Fitting a minibinder to a Bacillus mycoides methyltransferase

A surface that mixes aromatic rings with acidic side chains poses a chemical problem: a binder must cover the greasy parts without stripping water from charges it cannot pair. This site on BcerKBAB4_4222, an uncharacterized methyltransferase from Bacillus mycoides, is such a surface.

The target sequence is: MGTEFNGLFDEWAHTYDSFVQGEDIQYKEVFAHYEDILEDVVNKSFGNVLEFGVGTGNLTNKLLLAGRTVYGIEPSREMRTIAKEKLPKEFSITEGDFLSFEVPNSIDTIVSTYAFHHLTDDEKDVAIAKYSQLLNKGGKIVFADTIFADQDAYDKTVEAAKQRGFHQLANDLQTEYYTRIPIMQSIFENNGFHVTFTRLNHFVWVMEATKQ

The starting 71-residue minibinder is: GGYSFNIGDLKPLVMYLFKKNLPDIFENNKGLSPEEKAKKFVEKQKDKFAEKQYQKVYRFALALVKAYEAQ

Co-folded model of the target and the binder:
Amino acid sequence: MGTEFNGLFDEWAHTYDSFVQGEDIQYKEVFAHYEDILEDVVNKSFGNVLEFGVGTGNLTNKLLLAGRTVYGIEPSREMRTIAKEKLPKEFSITEGDFLSFEVPNSIDTIVSTYAFHHLTDDEKDVAIAKYSQLLNKGGKIVFADTIFADQDAYDKTVEAAKQRGFHQLANDLQTEYYTRIPIMQSIFENNGFHVTFTRLNHFVWVMEATKQ
Amino acid sequence: GGYSFNIGDLKPLVMYLFKKNLPDIFENNKGLSPEEKAKKFVEKQKDKFAEKQYQKVYRFALALVKAYEAQ
């Protein structure tokens, strides 16, 4: 039933992508340098890695190829199924989220890409406090996501999206919980981390935090 | 926001669910327009998406219906 349509989906790829290209152009800058962003997170990781928001396993695969042991957390049953079909059988993926998860071993690095903005700032604080208790001294959090230098940067980015006709992007920017660097820095520092922020594209920064 | 997948995962999830539901989409809704088929798909799968994603899921589903029927 579904098997004979796998080849048809491959043939449809160009037609499908052409039809939805208007959606993709709004997010083009959000995903600029995507492979480099994933590699930067991998290069900053070490040891046993806890990954939030496995999705289809793009970051997961790069972590595994770099020799990391990866424990994946993914709330969506369907996304866990997709990831299990794509990734090695020994890959550990379980149900959970940023705030509610279980790990079978010690964790050295906690990673996530394009997902942390789903939490409010208060929820981000709770999450970072949990990770501080989980990690030993020298343990790391390496998150890449859209964040803003300050309120002015956020306001200008929303207005620019509107003026370009990118109304879906503008809506996403206003309905998700994208944070500001001073807020996120305070959250990390108050929970015992030293953090640096590096801009990787117009939207995405990597946050590299080390438990002191 | 209760859904933890990033923006880049929406297309693969829609494609996965679409493939799983081919008989319902095309056998059970024979005679409906592509738009009606896509709307019924989204309604049936809406518990798997955030409400803010429904319009984008619809646009992806409509593209898949049209691509399937064009061959």

Every structure and binding effect here is computed, not measured. Replacements are always in the binder, and each set is made on the best design so far.

Binder F5 hydrogen-bonds through the backbone to target H118, while binder K56 bonds to target Y27 and pairs with D172. Were the binder to carry F5Y and K56T, how would it fare? Likely on par with the start, which is kept. Y5 rests on target M79, and T56 hydrogen-bonds to target E23 and Q168, perhaps offsetting the lost salt bridge.

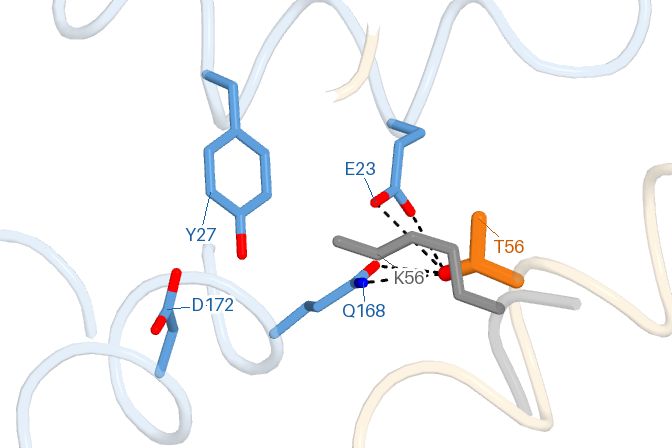
K56T is shown with the old side chain gray, the new one orange, and target E23, Y27, Q168 and D172 blue. Dashes in these pictures mark polar contacts in a single prediction; the text goes by what most predictions agree on, which may be fewer bonds.

Binder L22, in the first helix, touches target F5. Is L22M favourable or unfavourable for binding? Neither; it is predicted to be neutral and is set aside. Methionine keeps that contact, but the binder shifts, gaining contacts at its positions 4 and 5 and losing others at 6 and 7.

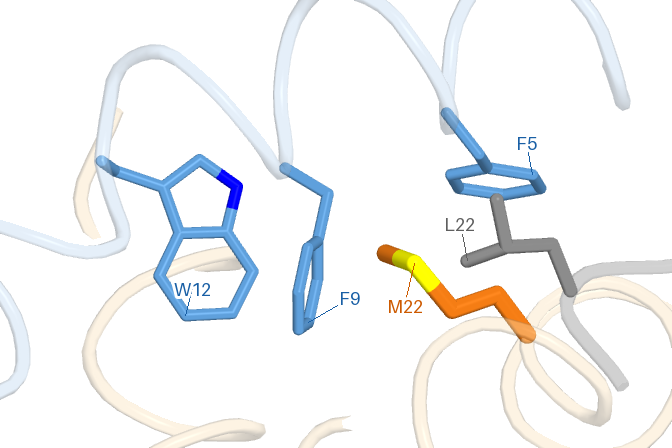
L22M is shown with target F5, F9 and W12.

Binder N6 bonds to the backbone of target T113 and touches Y114, while binder Y68 lies against target F5 and W12. Would N6I with Y68M hurt binding? Yes, it is predicted to hurt, and both are dropped. The model gives no reliable placement, so contacts cannot explain why, although isoleucine lacks asparagine's hydrogen-bonding amide.

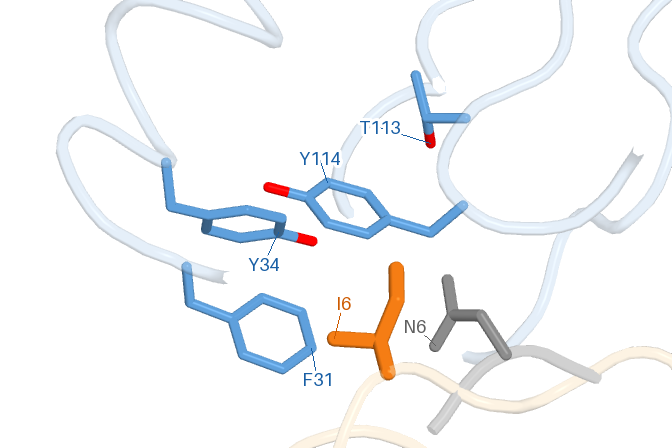
N6I is shown with target F31, Y34, T113 and Y114.

Binder G8, in the first helix, only grazes target F31. Is G8K expected to enhance or reduce affinity? It is expected to enhance it greatly, giving the best design so far. K8 lies against target F31 and Y34, and binder D9 and K11 gain hydrogen bonds. Lysine's long hydrocarbon stem probably covers rings that glycine leaves exposed, and replacing glycine may also steady the helix.

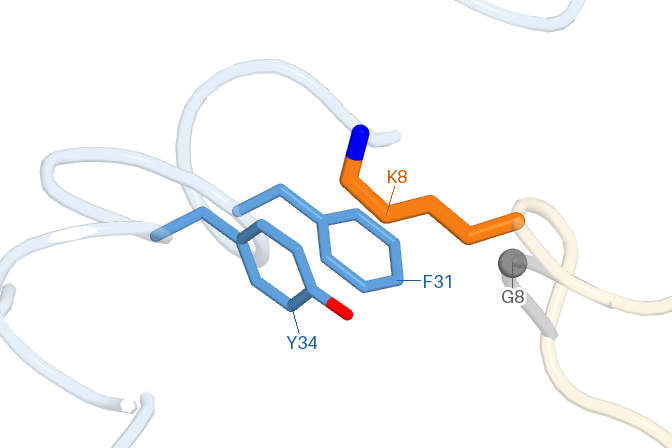
G8K is shown with target F31 and Y34.

Binder I7 touches target E23, Y27 and F31, and binder K8 covers target F31 and Y34. How would a design carrying I7Y and K8L fare? Likely level with the best design so far, which stands. Y7 adds hydrogen bonds to target D24 and L8 covers the same rings, but binder D9 loses a bond to target T56. Gains and losses may cancel.

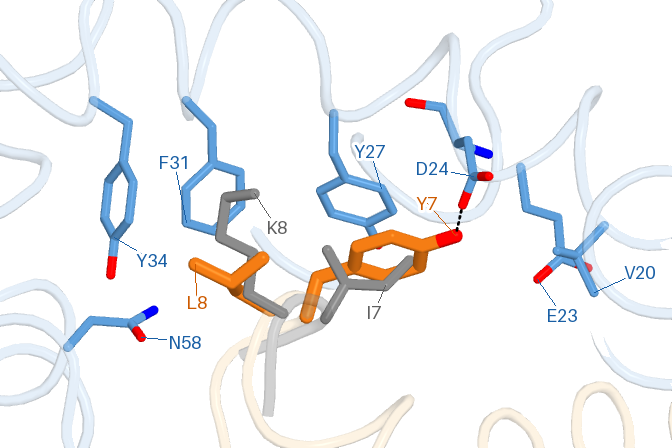
I7Y and K8L are shown with target D24, Y27, F31 and Y34.

Binder I7 still meets target E23, Y27 and F31, and binder P12 sits on target T56. Is I7Y with P12I favourable or unfavourable? Favourable, by prediction, and both are carried forward. Y7 bonds to the side chain and backbone of target D24, while I12 keeps the T56 contact. The hydroxyl suits an acidic partner, and isoleucine may suit the helix better than proline, but neither replacement is tested alone.

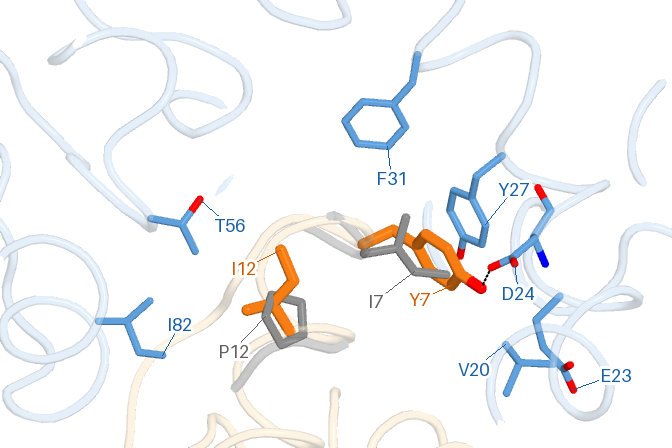
I7Y and P12I are shown with target E23, D24, Y27, T56 and I82.

Binder Y7 bonds to target D24, and binder K52 forms a salt bridge with target E176. Would Y7M with K52L hurt how the binder sticks? Yes, it is predicted to hurt badly, so neither stays. M7 touches target Y27 and F31, and L52 still meets target E176. Two acids lose polar partners at once, a plausible cause that cannot be divided between the replacements.

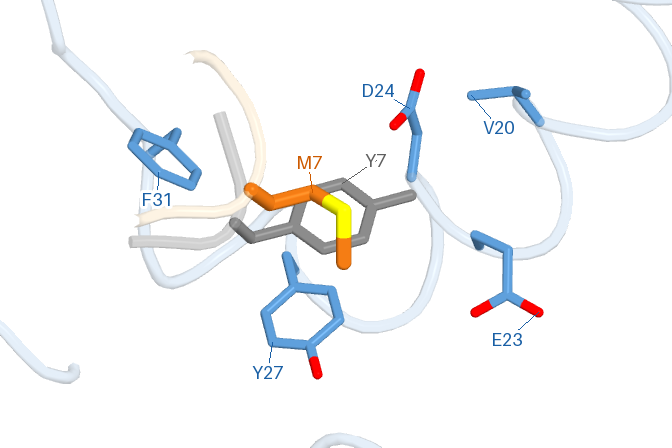
Y7M is shown with target E23, D24, Y27 and F31.

Binder K11 touches target Y16 and pairs with D17 and D24, while binder K66 rests on target F19. Is K11M with K66M expected to raise or lower affinity? It is expected to lower it, and the lysines remain. Both methionines keep the aromatic contacts, but the salt bridges vanish and binder Y7 loses part of its hold on target D24. The missing charge at position 11 is the likelier cause.

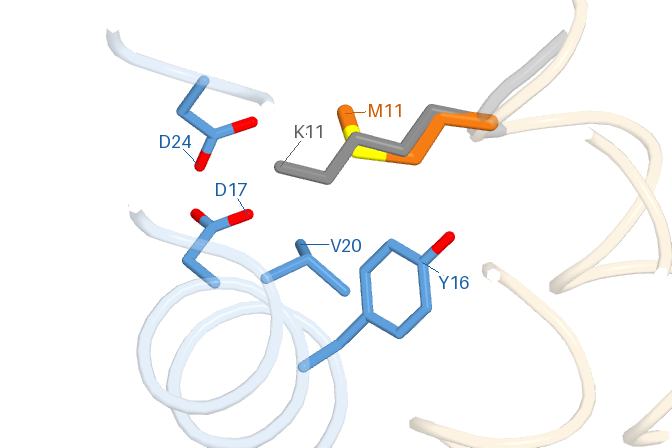
K11M is shown with target Y16, D17, V20 and D24.

In the binder's opening loop, Y3 touches target P75 and S76, and binder F5 touches target S76 and M79. With Y3L and F5V, how would the design compare? Likely worse, so the rings stay. L3 reaches only target S76, and V5 merely brushes target H118. The smaller side chains probably cover too little surface.

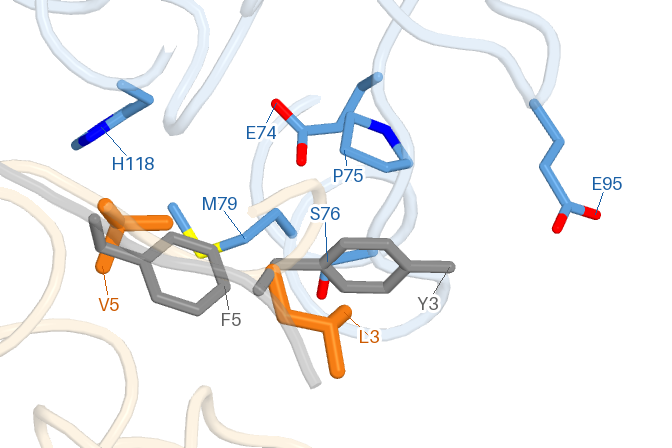
Y3L and F5V are shown with target P75, S76, M79 and H118.

Binder Q53, in the third helix, hardly reaches target E176. Is Q53Y favourable or unfavourable? Neither; it looks neutral in the model and is not kept. Y53 only skims target H118 and E176, so its ring apparently finds little to cover.

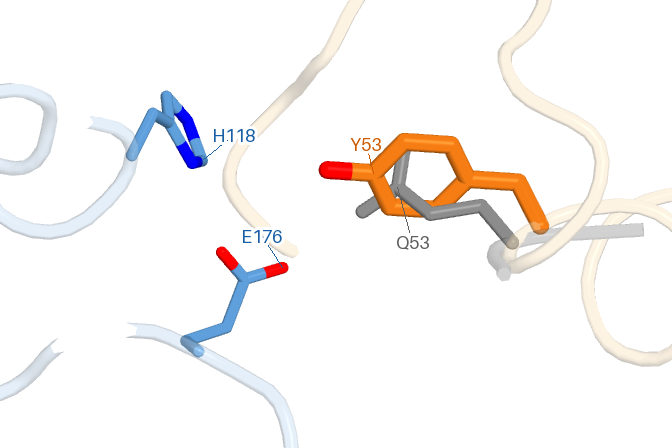
Q53Y is shown with target H118 and E176.

Binder K8 lies on target F31 and Y34, and binder Q53 borders target E176. Would K8L with Q53D hurt binding? Probably, though the prediction is uncertain, and the pair is dropped. L8 keeps both ring contacts, but D53 puts a negative charge near target E176. Repulsion is a reasonable suspect, though losing the lysine may also matter.

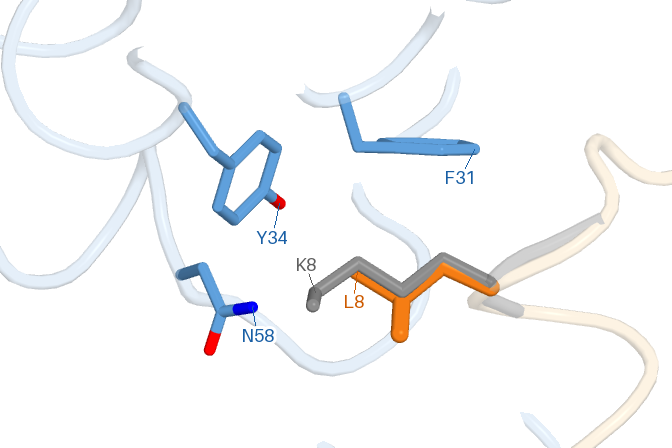
K8L is shown with target F31, Y34 and N58.

Binder S4 touches target H118 and makes a backbone hydrogen bond with it, while binder L22 now meets target W12. Is S4Y with L22F expected to enhance or reduce affinity? The expectation is a reduction, so neither is kept. Y4 lodges among target G53, P75, D97, F98, A115 and H118, and F22 meets target L8. However, binder N6 loses its bond to target Y114, and binder K11 its bridge to target D17. Accommodating the bulk may disturb these interactions.

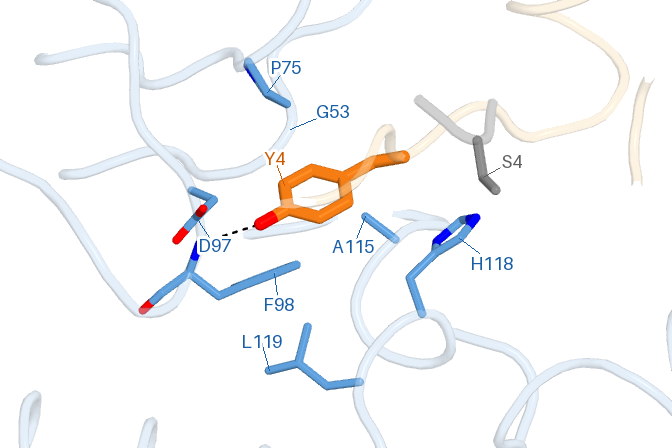
S4Y is shown with target P75, D97, F98 and H118, with the old binder laid onto the new pose.

In the third helix, binder R59 pairs with target E23, and binder Y68 touches target W12. Were the binder to carry R59T and Y68M, how would it fare? Likely slightly better, and this becomes the best design so far. T59 rests against target E23, M68 meets target L8 and F9, and binder L22, F26 and E27 gain contact with target F5. Broader nonpolar contact may outweigh the lost salt bridge.

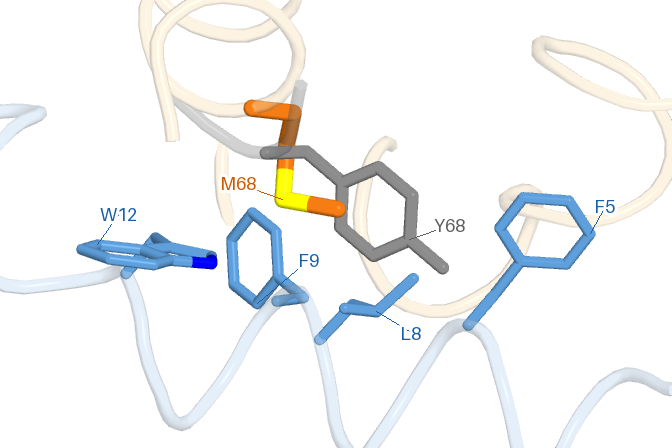
Y68M is shown with target F5, L8, F9 and W12.

Binder Y7 bonds twice to target D24, and binder K8 covers target F31 and Y34. Is Y7H with K8I favourable or unfavourable? Neither, by prediction, so the design stays as it is. H7 retains one bond to target D24, and I8 covers both rings and reaches target M1. Each seems to do much of its predecessor's job.

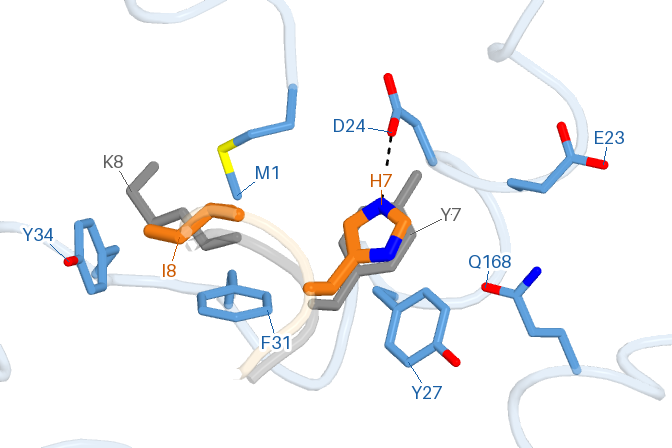
Y7H and K8I are shown with target M1, D24, Y27, F31 and Y34.

Binder T59 touches target E23, and binder K66 touches target F19. Would T59F with K66W hurt binding? No, they are predicted to have no real effect, and are left out. F59 adds contact with target V20 and W66 stays on target F19, but binder K11 loses its bridge to target D17, possibly cancelling any gain.

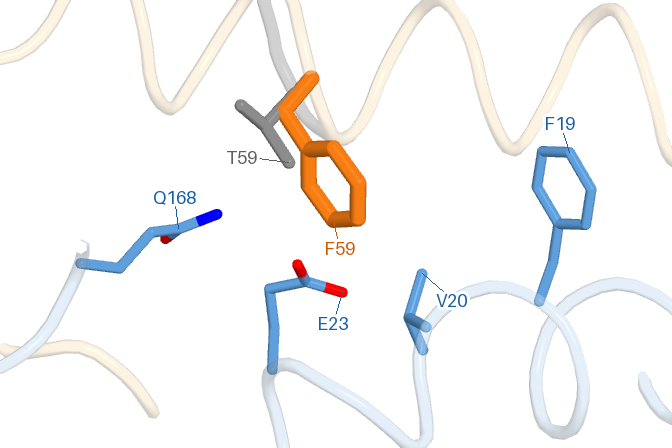
T59F is shown with target F19, V20, E23 and Q168.

Binder M68 lies against target L8 and F9. Is the reversal M68Y expected to enhance or reduce affinity? It is expected to do neither, and methionine stays. Tyrosine returns to target W12, apparently an equally useful contact. Methionine alone therefore cannot be credited with the earlier slight gain.

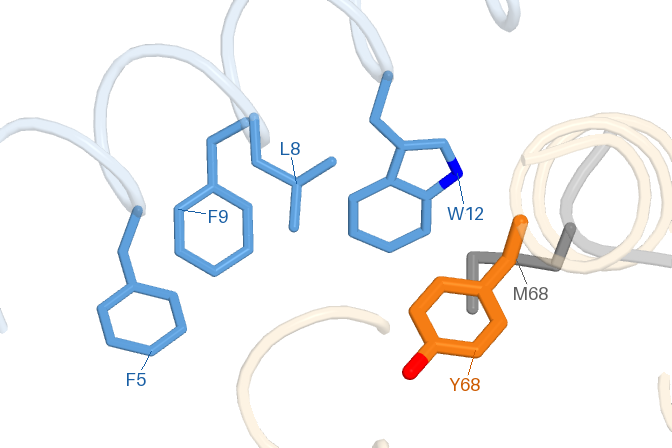
M68Y is shown with target F5, L8, F9 and W12.

Binder K19 touches target F9 and pairs with D10, while binder M68 meets target L8 and F9. How would a design with K19I and M68F fare? Likely on par with the best design so far, which is retained. I19 meets target L8 and F68 meets target W12, so new nonpolar contacts may make up for the salt bridge.

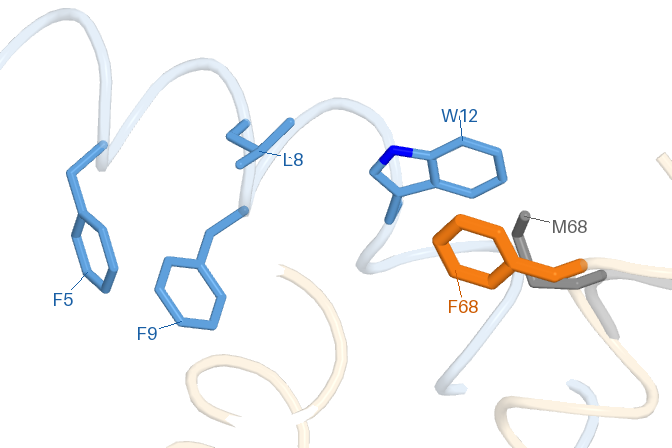
M68F is shown with target F5, L8, F9 and W12.

The best design overall carries I7Y, G8K, P12I, R59T and Y68M. It has a confidently modelled interface and is predicted to bind far better than the start.

Its sequence is: GGYSFNYKDLKILVMYLFKKNLPDIFENNKGLSPEEKAKKFVEKQKDKFAEKQYQKVYTFALALVKAMEAQ

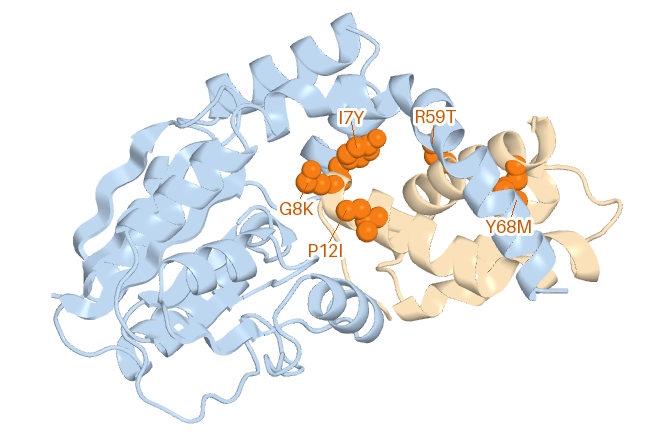
The final complex is shown with the target pale blue, the binder pale orange, and side chains that differ from the start as orange spheres.

The predictions favour a binder anchored by the beginning of its first helix. Binder position 8 wants enough hydrocarbon to cover target F31 and Y34; lysine gives the clearest gain, and leucine and isoleucine reach the same rings. Position 7 suits a hydrogen-bonding ring facing target D24, position 11 a positive charge between target D17 and D24, and position 12 accepts isoleucine against target T56.

Paired replacements suggest keeping aromatic rings at binder positions 3 and 5, a small residue at 4, asparagine at 6 and lysine at 52, while 59 and 68 tolerate several side chains. The predictions discourage removing the polar partners of target D17, D24 and E176, adding bulk that costs existing bonds and, less certainly, placing an acid beside target E176.